# Fitting a minibinder to a Gfo/Idh/MocA family oxidoreductase

The binder covers a varied surface on a Gfo/Idh/MocA family oxidoreductase from Actinomycetes: a helix bearing neighbouring arginines, strands with hydrophobic and charged side chains, and loops rich in proline, threonine and aromatic residues.

Target sequence: MSDIEPVGIAVLGAADIAWRRTVPAVRRCAGLRLVAVASRTPEKARAFADAFDCEAVTGYERLLAREDVAAVYIPLPNALHEEWAEAALRAGKHVLVEKSLTTSAAAATALVRTAETAGLAFMENFAFLGHPQHDRVRELIADGVIGEPQVVSASFGIPRADSGLIRYSRELAGGALRETGCYPVRLAQLHLGDGIGVLGARLRYDPDSGVDVSGSVLLADSAGLTAQCDFGLTHAYRNTYAVWGSEGRIEVDWAFTPPPTTRPVIRLHRADSREERVLPAADQFLGAVTTFAEACADPSGHRRHGTDAVRQATLLESVVRRAGAADPAGPSAVHDARSAHVPA

Starting minibinder, 93 residues: GIDERYKALEQELDEIYSKIVDLIQEANKVGGEERKKIIEQIRANLEEMKEALAKLKEVVEDANYDMYIMYFYWFYRDFIREVEEKIREFEAE

All structures and binding changes here are computed, not measured. Each candidate is made from, and compared with, the best design so far, called the reference. Replacements are always in the binder.

## Serine 18 to tryptophan

How does this candidate bind compared with the reference?

It is predicted to bind more weakly. Ser18, in the binder's first helix, only grazes target Arg263. Tryptophan may be too bulky here, but it cannot be placed reliably enough to tell.

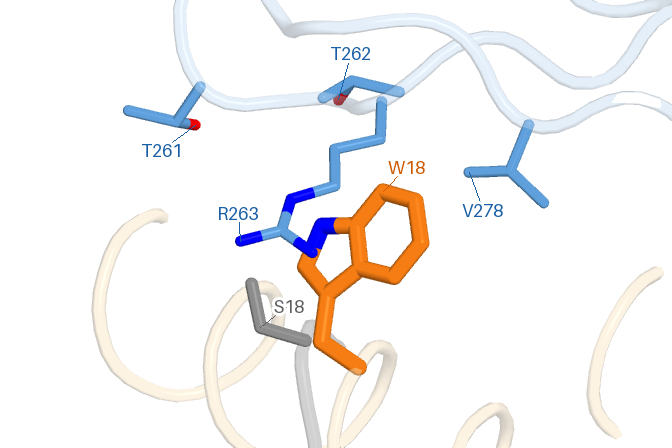
Serine 18 to tryptophan near target Thr261, Thr262 and Arg263, with the old side chain gray, the new one orange and target residues blue. The close-ups each come from a single predicted structure, whose polar contacts are dashed; the text counts only contacts that most of the models share.

## Tyrosine 6 to arginine, aspartate 66 to lysine, methionine 67 to glutamate

How do these replacements affect the favourability of binding?

Computed favourability goes down. In the reference, Tyr6 hydrogen-bonds to target Arg21, loop residue Asp66 forms a salt bridge with target Arg20, and Met67 rests against target Ile158 and Arg167. The new arrangement is uncertain, though added positive charge near the target's arginines plausibly hurts.

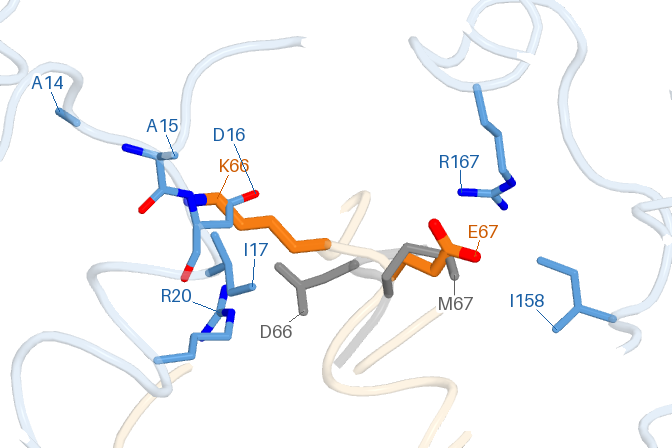
Methionine 67 to glutamate and aspartate 66 to lysine, overlaid on the reference pose near target Asp16, Arg20, Ile158 and Arg167.

## Aspartate 14 to arginine

Does the binder bind better with this replacement?

No, the prediction is worse. Asp14, in the first helix, lies against target Thr261 and hydrogen-bonds to it. Arginine has no dependable modelled position, and its long side chain may not fit beside this target loop.

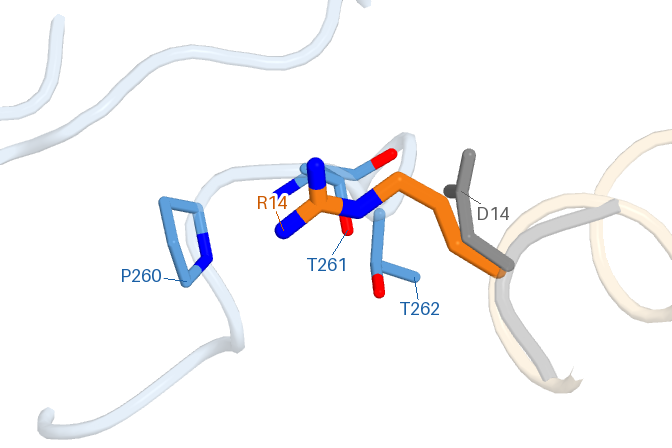
Aspartate 14 to arginine, overlaid on the reference pose near target Pro260, Thr261 and Thr262.

## Aspartate 14 to glycine

Would you expect this replacement to loosen the binder's hold?

No, the predicted hold tightens greatly, and this candidate becomes the reference. Glycine gives up the hydrogen bond and only brushes target Thr261 and Thr262. However, binder Glu10 now meets target Pro260 and makes a backbone hydrogen bond with target Thr261, while binder Tyr76 reaches target Pro259. Removing the side chain probably lets the loop settle closer, which also fits arginine's poor result.

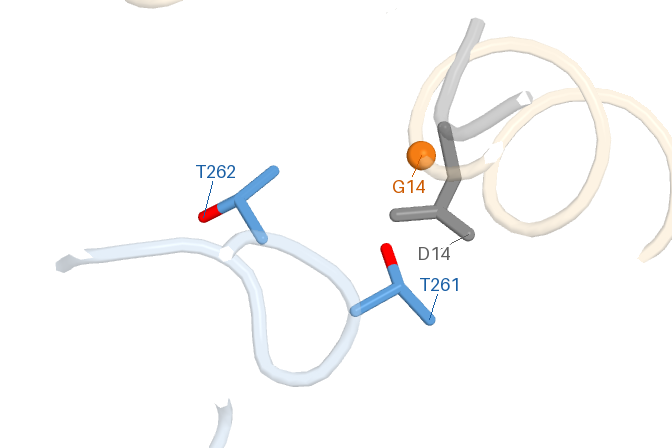
Aspartate 14 to glycine beside target Thr261 and Thr262.

## Tyrosine 76 to phenylalanine

Is the effect on affinity positive, negative or null?

The predicted effect is about null, so the reference stays. Either ring, projecting from the binder's third helix, sits against target Pro259 and Thr262, suggesting that the hydroxyl adds little.

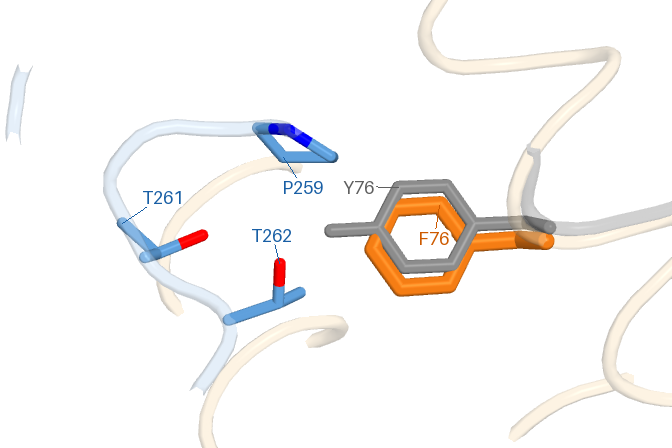
Tyrosine 76 to phenylalanine beside target Pro259 and Thr262.

## Aspartate 66 to asparagine, isoleucine 69 to asparagine, phenylalanine 72 to tryptophan

How do these replacements alter recognition of the target?

Modelled recognition worsens. Binder Asn66 trades the salt bridge with target Arg20 for a hydrogen bond to target Asp16. Binder Asn69 trades packing against that arginine for a hydrogen bond to target Arg21. Binder Trp72 keeps the old ring's contacts and adds target Thr257 and Pro258. These gains apparently fail to repay the losses, though no replacement is isolated.

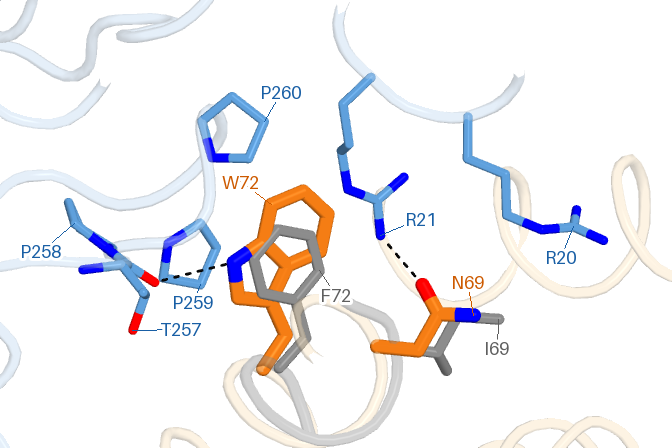
Phenylalanine 72 to tryptophan and isoleucine 69 to asparagine near target Arg20, Arg21 and Thr257 through Pro260.

## Aspartate 22 to tryptophan, tryptophan 74 to tyrosine, arginine 77 to isoleucine

How tightly does this candidate bind relative to the reference?

It is predicted to bind far more weakly. Binder position 22 loses its salt bridge with target Arg263, and position 77 its faint contact with target Tyr237. At position 74, tyrosine keeps target Tyr237 and meets target Trp254, but leaves target Ile158 and Pro159, which the larger ring covers. The binder also shifts, perhaps because separate anchors weaken together.

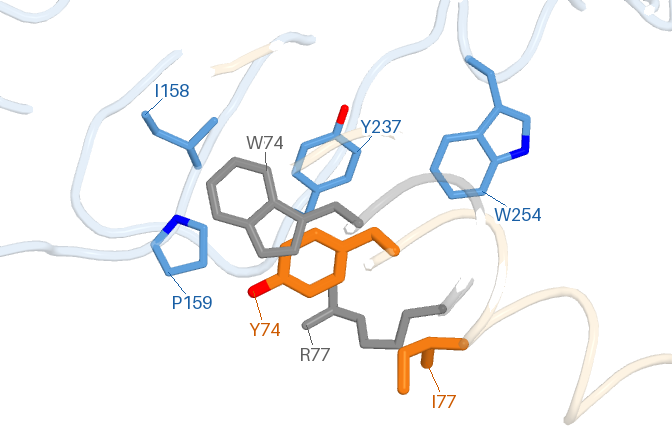
Tryptophan 74 to tyrosine and arginine 77 to isoleucine near target Ile158, Pro159, Tyr237 and Trp254.

## Aspartate 3 to tyrosine, tyrosine 68 to glutamate, tyrosine 71 to phenylalanine

What happens to the thermodynamic favourability of binding?

It is computed to fall. Binder Tyr3 lies against target Trp19 and Arg20 without aspartate's hydrogen bond and salt bridge. Binder Glu68 gains salt bridges with target Arg20 and Arg21, and Phe71 adds target Ile158, but binder Glu10 loses contacts with the target loop. The new charge pairs may not cover those losses and the cost of stripping water from glutamate.

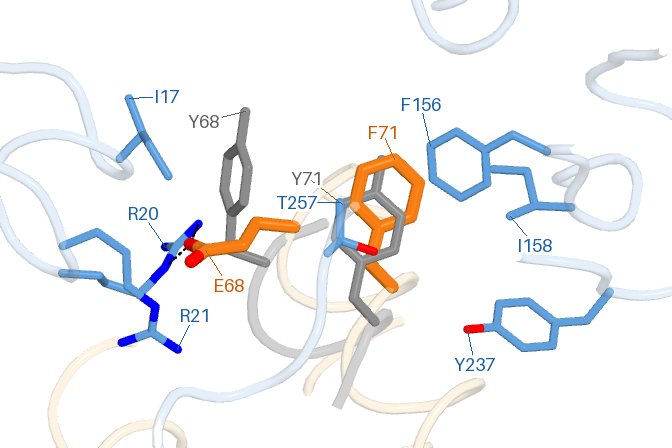
Tyrosine 71 to phenylalanine and tyrosine 68 to glutamate near target Ile17, Arg20, Arg21, Phe156 and Ile158.

## Tyrosine 17 to glutamine, phenylalanine 79 to tyrosine, lysine 86 to arginine

Does this combination bind the target better?

Yes, predicted binding improves, and all three replacements carry forward. Binder Gln17 preserves the contact with target Thr262 and the hydrogen bond to target Arg263's backbone, while Tyr79 still leans on target Trp254. Unlike lysine, binder Arg86 forms a salt bridge with target Glu276. That pairing is a plausible contributor, but it is not tested alone.

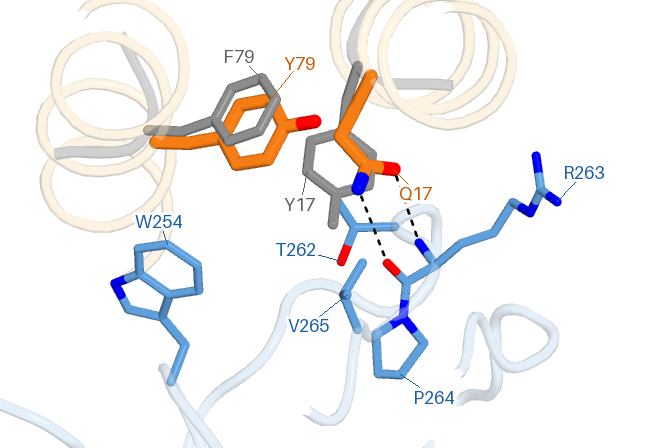
Tyrosine 17 to glutamine and phenylalanine 79 to tyrosine near target Trp254, Thr262 and Arg263.

## Glutamate 10 to tryptophan, aspartate 22 to glutamine, aspartate 66 to arginine

Would you expect these replacements to loosen the hold?

Yes, the modelled hold loosens sharply. Binder Trp10 keeps glutamate's contacts with target Pro260 and Thr261, but positions 22 and 66 lose their salt bridges with target Arg263 and Arg20. Binder Asp3 also loses its pairing with the latter. Removing acids from a face that meets arginines is probably costly.

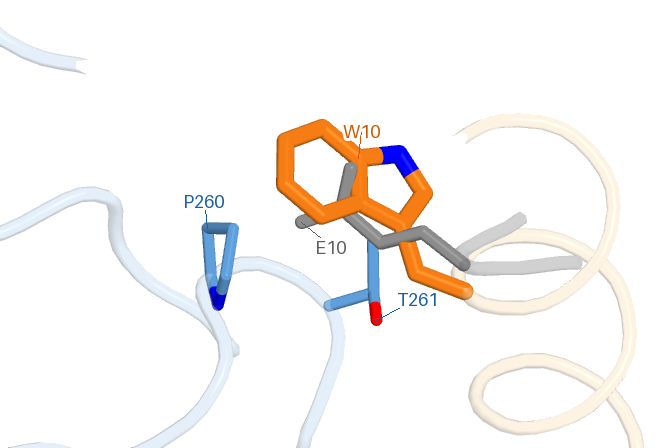
Glutamate 10 to tryptophan beside target Pro260 and Thr261.

## Methionine 67 to leucine, phenylalanine 72 to serine, tyrosine 76 to phenylalanine

Is the combined effect on affinity positive, negative or null?

It is predicted to be positive, and all three join the reference. Binder Leu67 touches target Ile158 more lightly than methionine does, and Phe76 keeps tyrosine's contacts. Binder Ser72 gives up packing against target Arg21, Pro259 and Pro260, and hydrogen-bonds to that arginine instead.

Meanwhile, binder Glu10 gains a salt bridge with target Arg21 and contact with target Pro259. The small serine may make room for this, consistent with tryptophan at 72 appearing in a weaker candidate, though the credit cannot be divided.

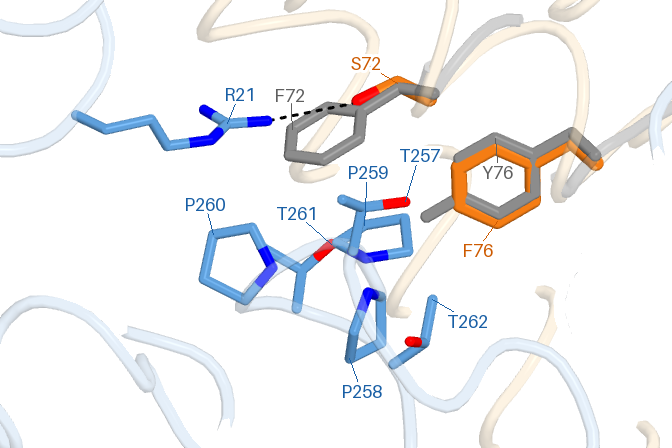
Phenylalanine 72 to serine and tyrosine 76 to phenylalanine near target Arg21, Pro259, Pro260 and Thr262.

## Glutamine 17 to tyrosine, tyrosine 68 to aspartate, tryptophan 74 to tyrosine

How does recognition change with these replacements?

Predicted recognition becomes much worse. Binder Tyr17 lacks the hydrogen bond to target Arg263 here, and Tyr74 again loses target Ile158. Binder Asp68 pairs with target Arg20 and Arg21, but binder Ser72 loses its hydrogen bond. As with glutamate at 68, new salt bridges seem insufficient to offset the accompanying losses.

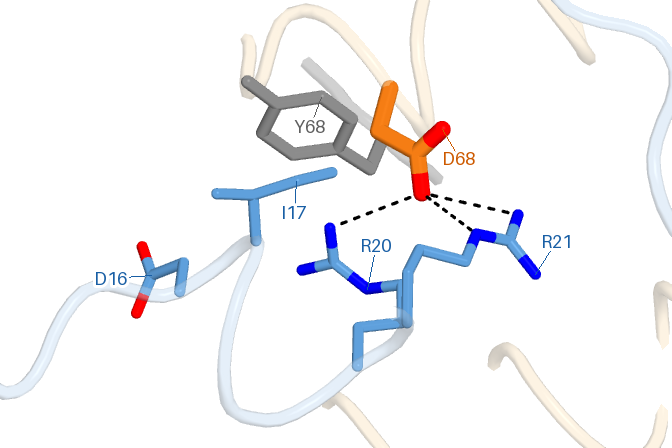
Tyrosine 68 to aspartate near target Asp16, Ile17, Arg20 and Arg21.

## Glutamate 82 to alanine

How does this candidate's binding compare with the reference's?

It is predicted to be about the same, so glutamate stays. Binder Glu82 touches target Trp254 and pairs with target Arg267, but sits near the like charge of target Asp253. Alanine makes no lasting contact, so lost attraction and relieved repulsion may cancel.

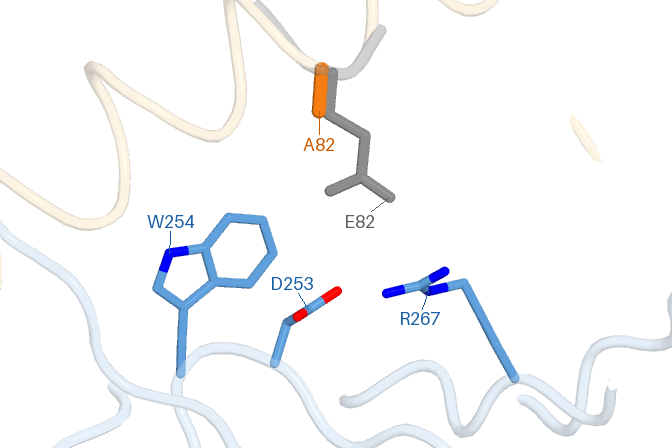
Glutamate 82 to alanine near target Asp253, Trp254 and Arg267.

## Serine 18 to glutamate, phenylalanine 76 to leucine, arginine 77 to glutamine

How is the favourability of binding affected?

Computed favourability drops. Binder Glu18 exchanges serine's hydrogen bonds with target Arg263 for a salt bridge, Leu76 loses target Pro259 and Thr262, and Gln77 no longer grazes target Tyr237. Since tyrosine and phenylalanine perform alike at 76, the missing ring is a reasonable suspect, as is extra bulk at 18.

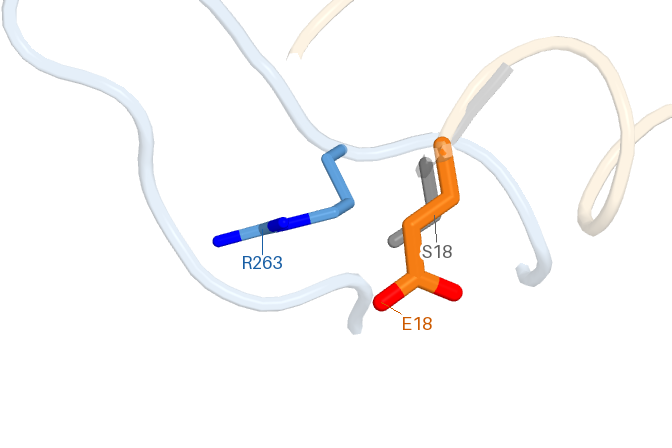
Serine 18 to glutamate beside target Arg263.

## What this target wants from a binder

The best design is the reference that acquires Leu67, Ser72 and Phe76 on top of Gly14, Gln17, Tyr79 and Arg86. It is predicted to bind far better than the start, with a confidently modelled interface.

Final sequence: GIDERYKALEQELGEIQSKIVDLIQEANKVGGEERKKIIEQIRANLEEMKEALAKLKEVVEDANYDLYIMYSYWFFRDYIREVEERIREFEAE

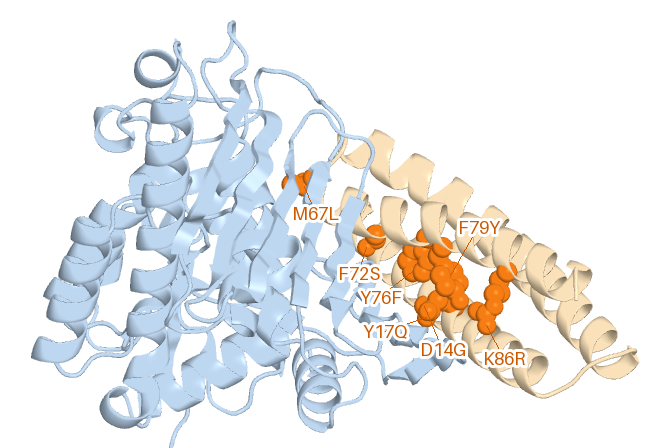
The final complex, with the target pale blue, the binder pale orange and side chains that differ from the start as orange spheres.

The predictions most clearly favour minimal bulk at binder position 14, opposite target Thr261. Less directly, they favour small polar side chains at 18 and 72, and acids at 3, 10, 22 and 66 to meet target Arg20, Arg21 and Arg263. Binder Arg86 likewise complements target Glu276.

Along the third helix, the favoured design packs with aromatic rings: Tyr68 against target Ile17, Tyr71 against target Phe156, Trp74 across target Ile158, Pro159 and Tyr237, and positions 75, 76 and 79 over target Trp254, Pro259 and Thr262. The hydroxyl at 76 and the acid at 82 appear dispensable.

The predictions argue against arginine at 14 and tryptophan at 18. Combined replacements also caution against removing the arginine-facing acids, putting an acid at 68, shrinking the ring at 74 or losing the ring at 76.